Client: An exposed tryptophan on a strand, with acidic side chains around it, gives this site its character. The target is a CDI immunity protein domain-containing protein from Bacillota, and the binder is a nanobody. These are the two chains.

Target sequence: MIINNKNKSKIEELLNLYYWVIGDEKLLFVLDKYSNCEGFGVENIWCCFANEFQEWEEDYFGESGVEYYFDYPALEKDCMVILTYKEFYEYLLDFCKKYVEKHSEEKDIIYEYLNNIKVNLNLNL

Starting binder sequence: QVQLVESGGGLVQPGGSLRLSCAASGSTFSFVDMGWYRQAPGKQRELVAHISSSGSTYYADSVKGRFTISRDNAKNTVYLQMNSLKPEDTAVYYCNEGRKFGGRSGFRVLPSANSWGQGTQVTVSS

Here is the predicted structure of the unmutated complex.
Amino acid sequence: MIINNKNKSKIEELLNLYYWVIGDEKLLFVLDKYSNCEGFGVENIWCCFANEFQEWEEDYFGESGVEYYFDYPALEKDCMVILTYKEFYEYLLDFCKKYVEKHSEEKDIIYEYLNNIKVNLNLNL
Amino acid sequence: QVQLVESGGGLVQPGGSLRLSCAASGSTFSFVDMGWYRQAPGKQRELVAHISSSGSTYYADSVKGRFTISRDNAKNTVYLQMNSLKPEDTAVYYCNEGRKFGGRSGFRVLPSANSWGQGTQVTVSS
């Protein structure tokens, strides 16, 4: 099942599940992966960037963007979210802002990664 | 970037054995799945074996029963024990982080595009 970009609250719910499953101890590792245009995943939840696929590969989903996949039993039904780089960054920024409110000692390193990600995705935000 | 250094390759006769090692840098080794890949001249790189961060393993059909992947998280090291070697196993062998990709029909792994090392040559020849 592919989630429509018009359902922002559902997308936020799914991305919160992703980070909850990953866990706080891996957040900086995941941001480092994102800064290299790579995703990360565990068990039944994973993230991939478009540049990780070649056009001839079965799982290719386009020239740009970020894909999140949620397999049973993480959800009752298998679910996929495909985001533009802008959408991806906006959701990530919102999550990290809430995270640093409760982890202020990590604020500087997290914002450094966020800036690197923004630059590497060529975003004018 | 994670640095990965392969070693243990060499020249061996058919039926022989080799043990490959892959040393990884950093404290995050225990977070990632790891895999062994191989590339023969003129061929595409192919997955040989995979081990998850929790120790679950997968093998390509061509090596199942002959090769064993293992990991030692305390040493940041992945191993490939290669038994009953055949000439068709001749290739450069690489380790890399791998990400299990999809849980539906079949097993698929997406390696890190930026972490490939120099590899270690395995040559099986009489």

Consultant: That tryptophan is the target's Trp46, with the target's Glu52 and Asp59 among its acidic neighbors. The binder meets the site mainly through two loops, CDR1 and CDR3. Numbers count straight along each chain, so the nanobody's don't follow an antibody scheme. Structures and outcomes alike are computed: a structure prediction model scores each interface, and that score, not a laboratory assay, settles every verdict. I'll call the best design so far the parent.

Client: Then the starting design is the first parent. Its Arg99, in CDR3, forms a salt bridge with the target's Glu52, hydrogen-bonds to the backbone of Gly39 and Cys47, and lies against Gly39, Phe40 and Gly41. Is the R99Y variant predicted to bind the target more tightly than the parent?

Consultant: No, predicted binding is essentially unchanged, and the parent stays. Tyr99 rests against the target's Trp46 and hydrogen-bonds to Glu52. Aromatic contact and a surviving polar link may compensate for the lost charge pairing.

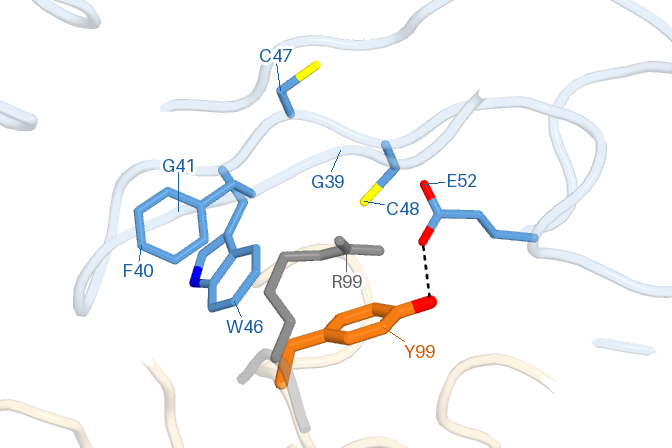
R99Y in close-up, with the old side chain in gray, the new one in orange and the target's residues, including Trp46 and Glu52, in blue. The close-ups each come from a single predicted structure, whose polar contacts are dashed; some don't hold up in repeat predictions, and the text doesn't count them.

Client: The next step has two substitutions in CDR3, E97D and G103P. Glu97 forms a salt bridge with the target's Lys33, while Gly103 only just reaches Tyr69 and Asp71. Can you tell me whether the pair is predicted to damage the interface?

Consultant: Yes, predicted binding suffers badly, so the parent is kept. Asp97 still pairs with the target's Lys33, and Pro103 merely grazes Asp71. Elsewhere, the binder's Arg104 loses a hydrogen bond to the target's Tyr69. These contacts don't account for so large a fall, and the pair can't say which substitution is to blame.

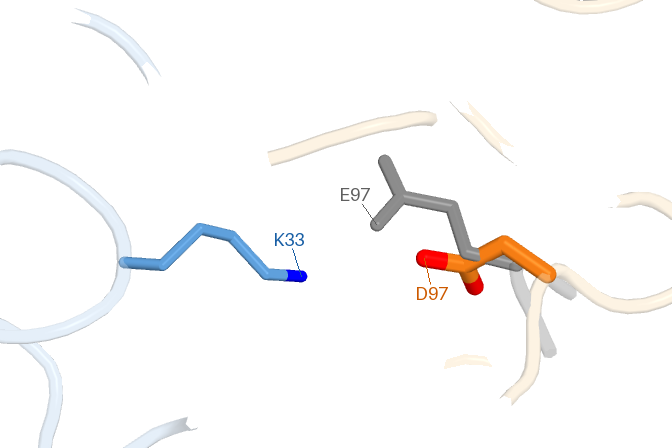
E97D in close-up, beside the target's Lys33.

Client: Now F101W with S112G. The binder's Phe101 packs among the target's Trp46, Cys48, Phe53 and Asp59, and its Ser112 hydrogen-bonds to Glu38. If both were made, would predicted binding suffer?

Consultant: No, it is predicted to hold steady, and the parent is unchanged. Trp101 keeps the target's Cys48, Phe53 and Asp59, adding a hydrogen bond to Asp59, but leaves Trp46. Gly112 has no lasting contact. One large aromatic probably stands in for another here, though the pair hides what each substitution does alone.

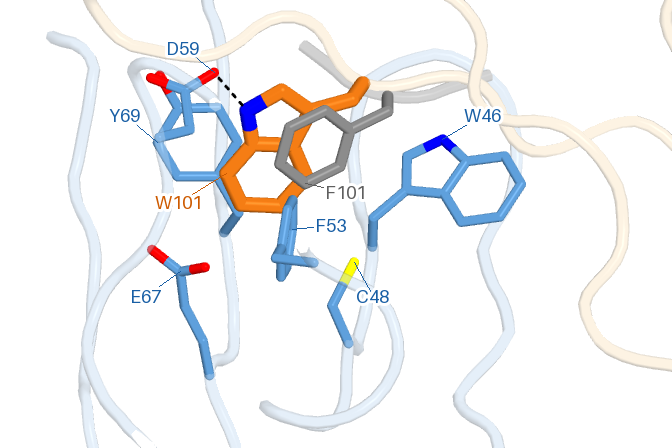
F101W in close-up, among the target's Trp46, Cys48, Phe53 and Asp59.

Client: Staying near the end of CDR3, the step is S112T with N114Q. Ser112 has that hydrogen bond to the target's Glu38, and Asn114 lightly touches Asn36 and Glu38. Does the pair push predicted affinity up or down?

Consultant: Neither direction, it seems, so the parent stands. Thr112 only brushes the target's Glu52, and Gln114 holds nothing steadily. As in the previous step, the Ser112 hydrogen bond disappears without a net predicted cost, which suggests it contributes little.

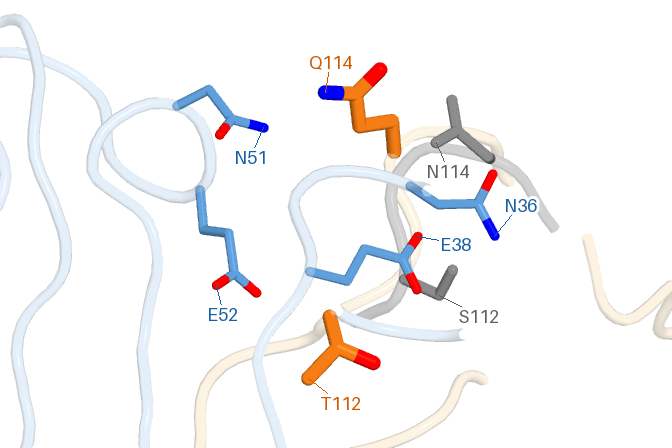
S112T and N114Q in close-up, near the target's Asn36, Glu38 and Glu52.

Client: Let's turn to CDR1, where the binder's Phe31 packs against the target's Lys26 and Phe29. The step joins F31Y to G103L, and Gly103 still makes only slight contact with Tyr69 and Asp71. Would you expect predicted binding to rise or fall relative to the parent?

Consultant: Neither; it is expected to stay about the same, and the parent carries on. Tyr31 keeps both partners and hydrogen-bonds to the backbone of the target's Glu25, while Leu103 packs against Asp59 and Tyr69. Arg104 loses its hydrogen bond to Tyr69, and Ala113 loses a backbone hydrogen bond to Glu38. Gains and losses may simply offset each other.

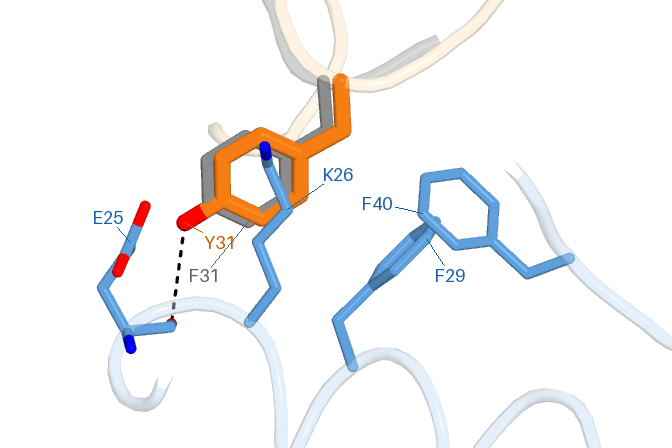
F31Y in close-up, against the target's Glu25, Lys26 and Phe29.

Client: This step combines F31W with R99K. Phe31 sits on the target's Lys26 and Phe29, and Arg99 has its salt bridge to Glu52 and its contacts around Gly39 and Phe40. Should I expect a predicted boost?

Consultant: Yes, a clear boost is predicted, and the new parent carries Trp31 and Lys99. Trp31 keeps the target's Lys26 and Phe29. Lys99 keeps the salt bridge to Glu52 and now packs on Trp46 and Cys48 as well as Gly39. The binder's Asp33 also settles against Trp46. A larger aromatic at 31 and a retained positive charge at 99 plausibly suit their surroundings, but the credit can't be divided.

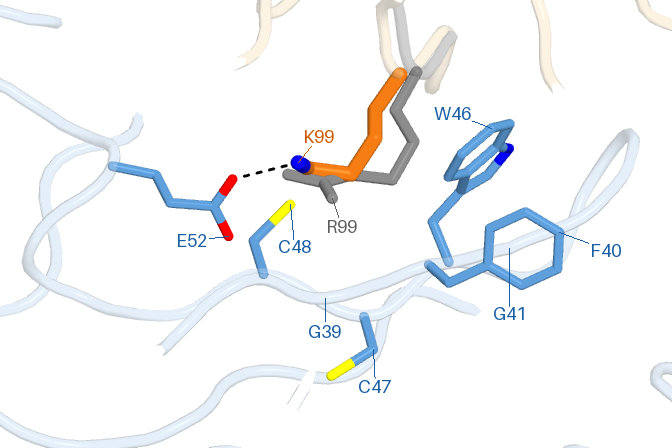
R99K in close-up, with the target's Gly39, Trp46, Cys48 and Glu52.

Client: In this parent, Glu97 still forms its salt bridge with the target's Lys33. With E97D made alone, is the variant predicted to bind more tightly?

Consultant: No; predicted binding is plainly weaker, and the parent is retained. Asp97 keeps the salt bridge to the target's Lys33, and the binder's Phe101 even gains contact with Asp59. The contacts don't explain the drop, though Asp's shorter side chain may serve less well. Here, at least, the shortening is costly by itself.

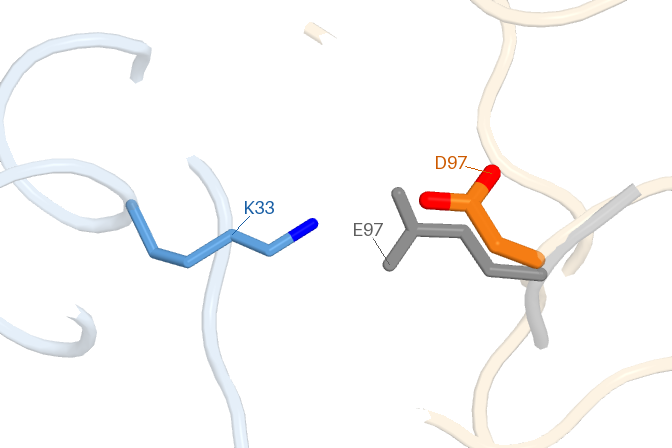
E97D in close-up on the parent with Trp31 and Lys99, facing the target's Lys33.

Client: What about reversing the charge, E97K, together with S105T? Glu97 pairs with the target's Lys33; Ser105 touches Glu58 and hydrogen-bonds to Asp59 through both its backbone and its side chain. Is the interface predicted to be damaged?

Consultant: Yes, heavily, so neither substitution enters the parent. Lys97 finds a salt bridge with the target's Glu38 but lies close to the like-charged Lys33, and Thr105 has no steady contact. Repulsion at Lys33 is a likely contributor, though the loss around Ser105 can't be separated from it.

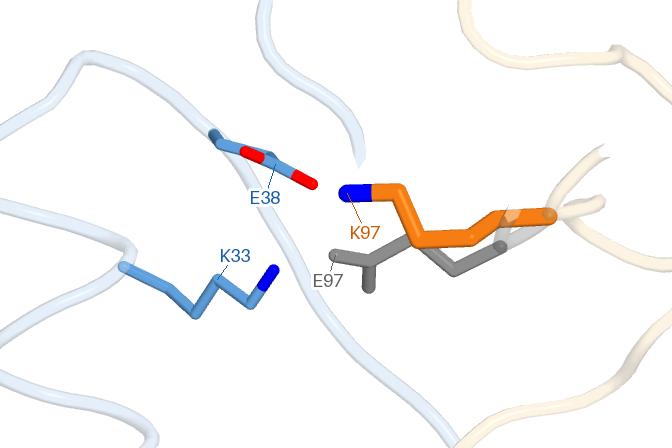
E97K in close-up, between the target's Lys33 and Glu38.

Client: Next is R108W. The binder's Arg108 forms salt bridges with two acids on the target, Glu57 and Asp59. If it became tryptophan, would predicted binding suffer?

Consultant: Yes, it is predicted to suffer plainly, and the parent remains. Trp108 packs against the target's Phe53, Asp59 and Tyr69, while the binder's Phe101 loses Phe53. The new aromatic contact probably doesn't repay the loss of a positive charge facing two acids.

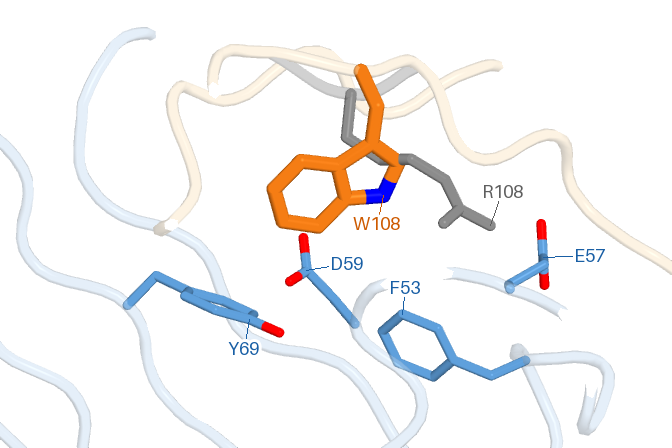
R108W in close-up, near the target's Phe53, Glu57, Asp59 and Tyr69.

Client: The next step pairs G98K with S105V. Gly98 grazes the target's Trp46, and Ser105 again has Glu58 and its hydrogen bonds to Asp59. Is predicted affinity pushed up or down?

Consultant: Down, and by a wide margin; the parent holds. The model doesn't settle on a reliable placement for this variant, so there are no new contacts to trust. They can't explain the result or separate the two substitutions.

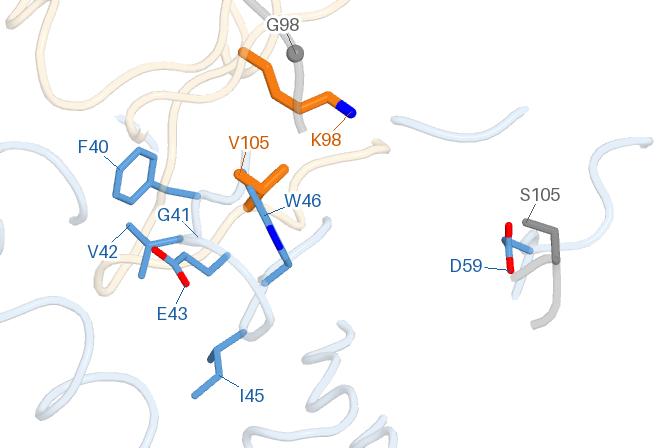
G98K and S105V laid onto the earlier design's pose, with the target's Trp46 and Asp59 among the residues drawn.

Client: Now T28E with K99N. Thr28, in CDR1, rests on the target's Phe29. Lys99 has its salt bridge to Glu52 and packs on Gly39, Trp46 and Cys48. Relative to the parent, is predicted binding raised or lowered?

Consultant: Lowered, most likely, and plainly so; the parent stays. Glu28 remains on the target's Phe29. Asn99 hydrogen-bonds to the backbone of Gly39 and touches Phe40, but gives up both Glu52 and Trp46. Those are the two partners that Tyr99 and Lys99 share, so their loss may matter, though T28E could also play a part.

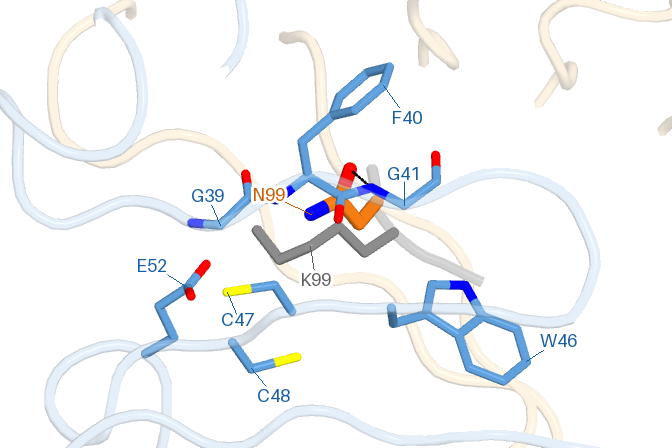
K99N in close-up, with the target's Gly39, Phe40, Trp46 and Glu52.

Client: F101L comes alone. In this parent, Phe101 packs on the target's Trp46, Cys48, Phe53 and Tyr69. Should I expect a predicted boost?

Consultant: No, expect no real change in the prediction, and the parent is kept. Leu101 holds on to the target's Trp46, Phe53 and Tyr69, swapping Cys48 for Asp59. A nonpolar side chain seems to be enough at this position, aromatic or not.

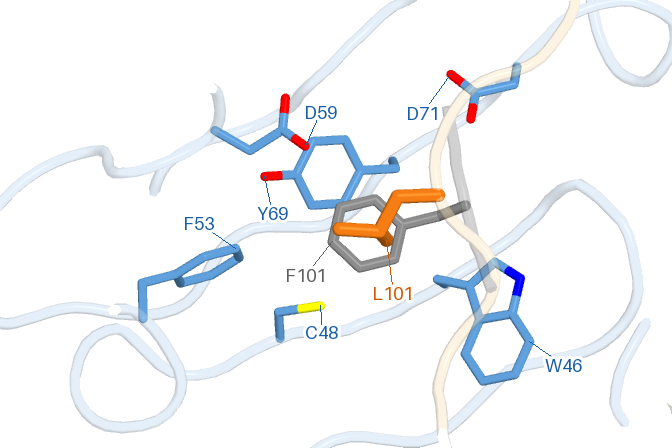
F101L in close-up, among the target's Trp46, Cys48, Phe53 and Tyr69.

Client: Back in CDR1, Trp31 lies against the target's Lys26 and Phe29. Is the W31D variant predicted to bind more tightly than the parent?

Consultant: No; predicted binding is far weaker, and Trp31 stays. The model finds no dependable placement for the variant, so its contacts can't be read. A small, charged side chain is probably a poor substitute for an aromatic one beside Phe29.

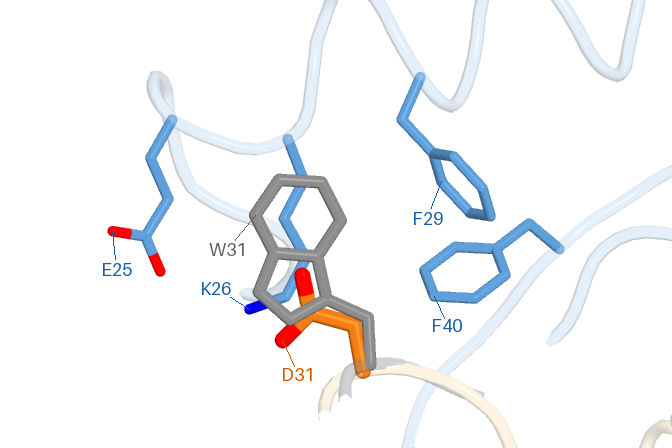
W31D laid onto the earlier design's pose, near the target's Lys26 and Phe29.

Client: This step is R104I with L110R. Arg104 forms a salt bridge with the target's Glu67, packs on Asp59 and Met80, and hydrogen-bonds to the backbone of Asp59 and Tyr60; its own backbone also bonds to Asp59. Leu110 packs on Glu52 and Phe53. Is the pair predicted to harm the interface?

Consultant: Yes, predicted binding plainly suffers, leaving the parent as it was. Ile104 touches only the target's Asp78. Arg110 keeps Glu52 and Phe53 and gains a salt bridge with Glu57. Losing Arg104's positive charge near Glu67 may outweigh that gain, but the two effects aren't isolated.

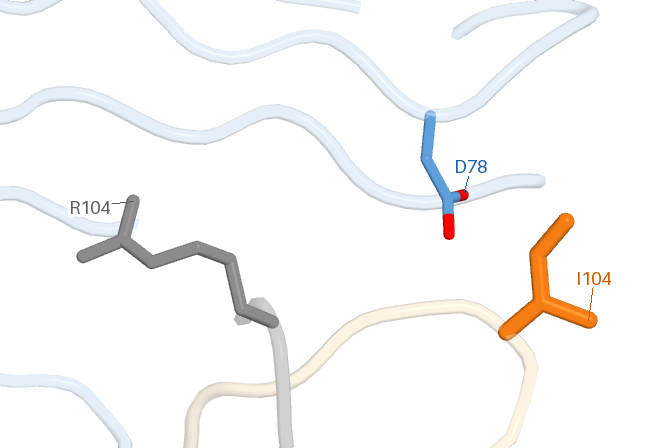
R104I with the old binder laid onto the new pose, beside the target's Asp78.

Client: What if K99R joins L110I? Lys99 has Glu52, Gly39, Trp46 and Cys48 on the target, and Leu110 has Glu52 and Phe53. Would predicted binding suffer?

Consultant: Yes, it would plainly suffer by this prediction, and the parent survives. Arg99 keeps the salt bridge to the target's Glu52 and contact with Gly39, and adds Phe40, but leaves Trp46 and Cys48. Ile110 keeps both of Leu110's partners. The lost contact with Trp46 may count against Arg99, though the pair leaves that open.

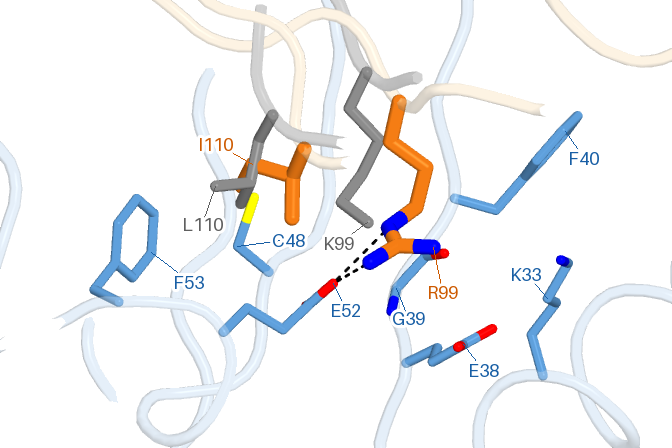
K99R and L110I in close-up, near the target's Gly39, Phe40, Glu52 and Phe53.

Client: Then G102R, on its own. Gly102 offers only a backbone hydrogen bond to the target's Asp71. Does the substitution push predicted affinity up or down?

Consultant: Up, clearly, and the parent now carries Arg102 too. The backbone hydrogen bond to the target's Asp71 remains, while the new side chain packs on Asp78 and forms a salt bridge with it. Adding a positive charge beside an acid is the likely reason.

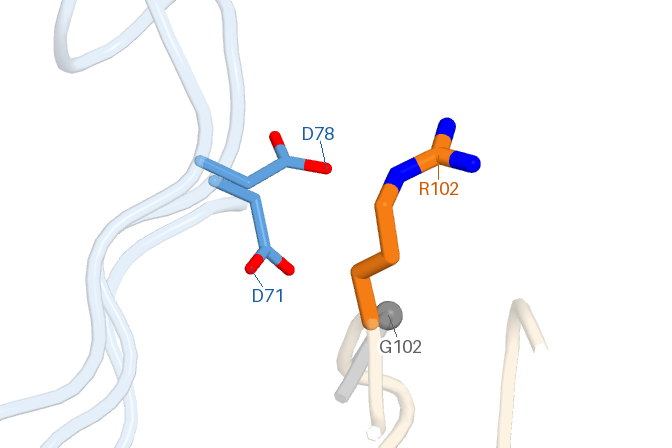
G102R in close-up, by the target's Asp71 and Asp78.

Client: On that parent, consider F101K with L110H. Phe101 packs on the target's Trp46, Cys48, Phe53 and Tyr69, and Leu110 on Glu52 and Phe53. Is predicted binding raised or lowered?

Consultant: Lowered, and by a large margin, so the parent is unchanged. Lys101 gains a salt bridge with the target's Glu52 but loses Trp46 and Tyr69. His110 keeps Phe53 and hydrogen-bonds to Glu57 and to the backbone of Glu52. A charged side chain probably fits poorly in a nonpolar spot, though His110 may share the blame.

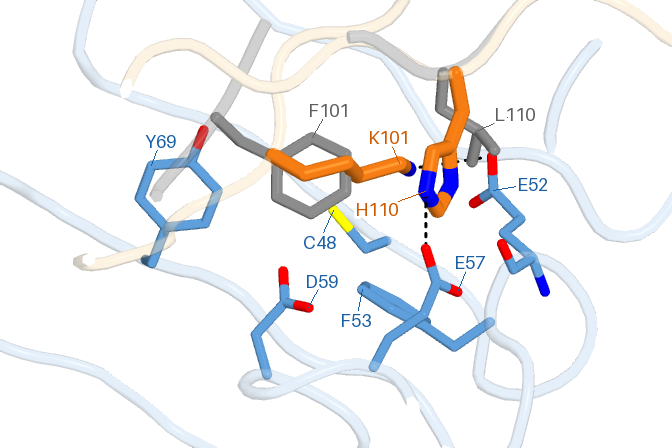
F101K and L110H with the old binder laid onto the new pose, near the target's Cys48, Glu52, Phe53 and Glu57.

Client: Which design is the overall best?

Consultant: The parent with F31W, R99K and G102R. It is predicted to be far better than the starting design, with a confidently modelled interface.

Final binder sequence: QVQLVESGGGLVQPGGSLRLSCAASGSTFSWVDMGWYRQAPGKQRELVAHISSSGSTYYADSVKGRFTISRDNAKNTVYLQMNSLKPEDTAVYYCNEGKKFRGRSGFRVLPSANSWGQGTQVTVSS

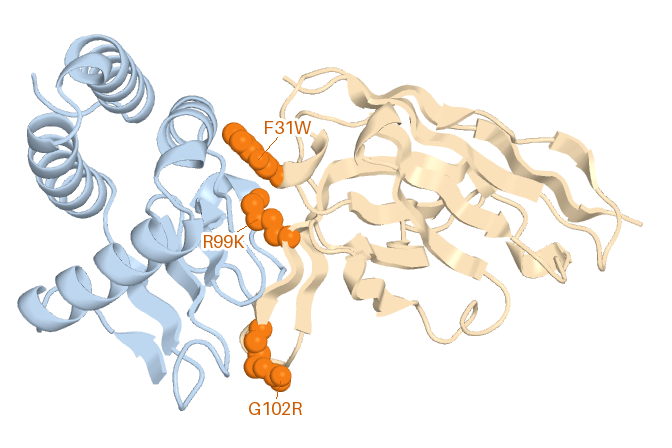
The whole final complex, with the target in pale blue, the binder in pale orange and the side chains that differ from the start, at positions 31, 99 and 102, as orange spheres.

Client: So what does this target want from a binder?

Consultant: The predictions favor positive charge against its acids. Arg102 beside the target's Asp78 is the clearest case, because that substitution is tested alone. Arg108, facing Glu57 and Asp59, also looks worth keeping, as does Arg104 near Glu67, though R104I is seen only in a pair.

Position 99 seems to want a partner for both Glu52 and Trp46. Lysine does this in the best design; tyrosine breaks even in the starting one, while asparagine and arginine appear only in weaker pairs.

Position 31 favors a large aromatic against Lys26 and Phe29, and aspartate there is predicted to be very costly. Position 101 wants a nonpolar side chain: leucine matches phenylalanine, tryptophan is tolerated in a pair, and lysine belongs to a pair that falls sharply.

Keep Glu97 opposite the target's Lys33. Even aspartate is predicted to weaken binding, and lysine brings like charges together. Ser105 and Leu110 deserve caution, since every pair that changes them loses, but neither is tested alone. Positions 112 and 114 look more forgiving. Above all, the predictions advise against giving up positive charge near the acids, or putting charge where the binder packs against Phe29 or Trp46.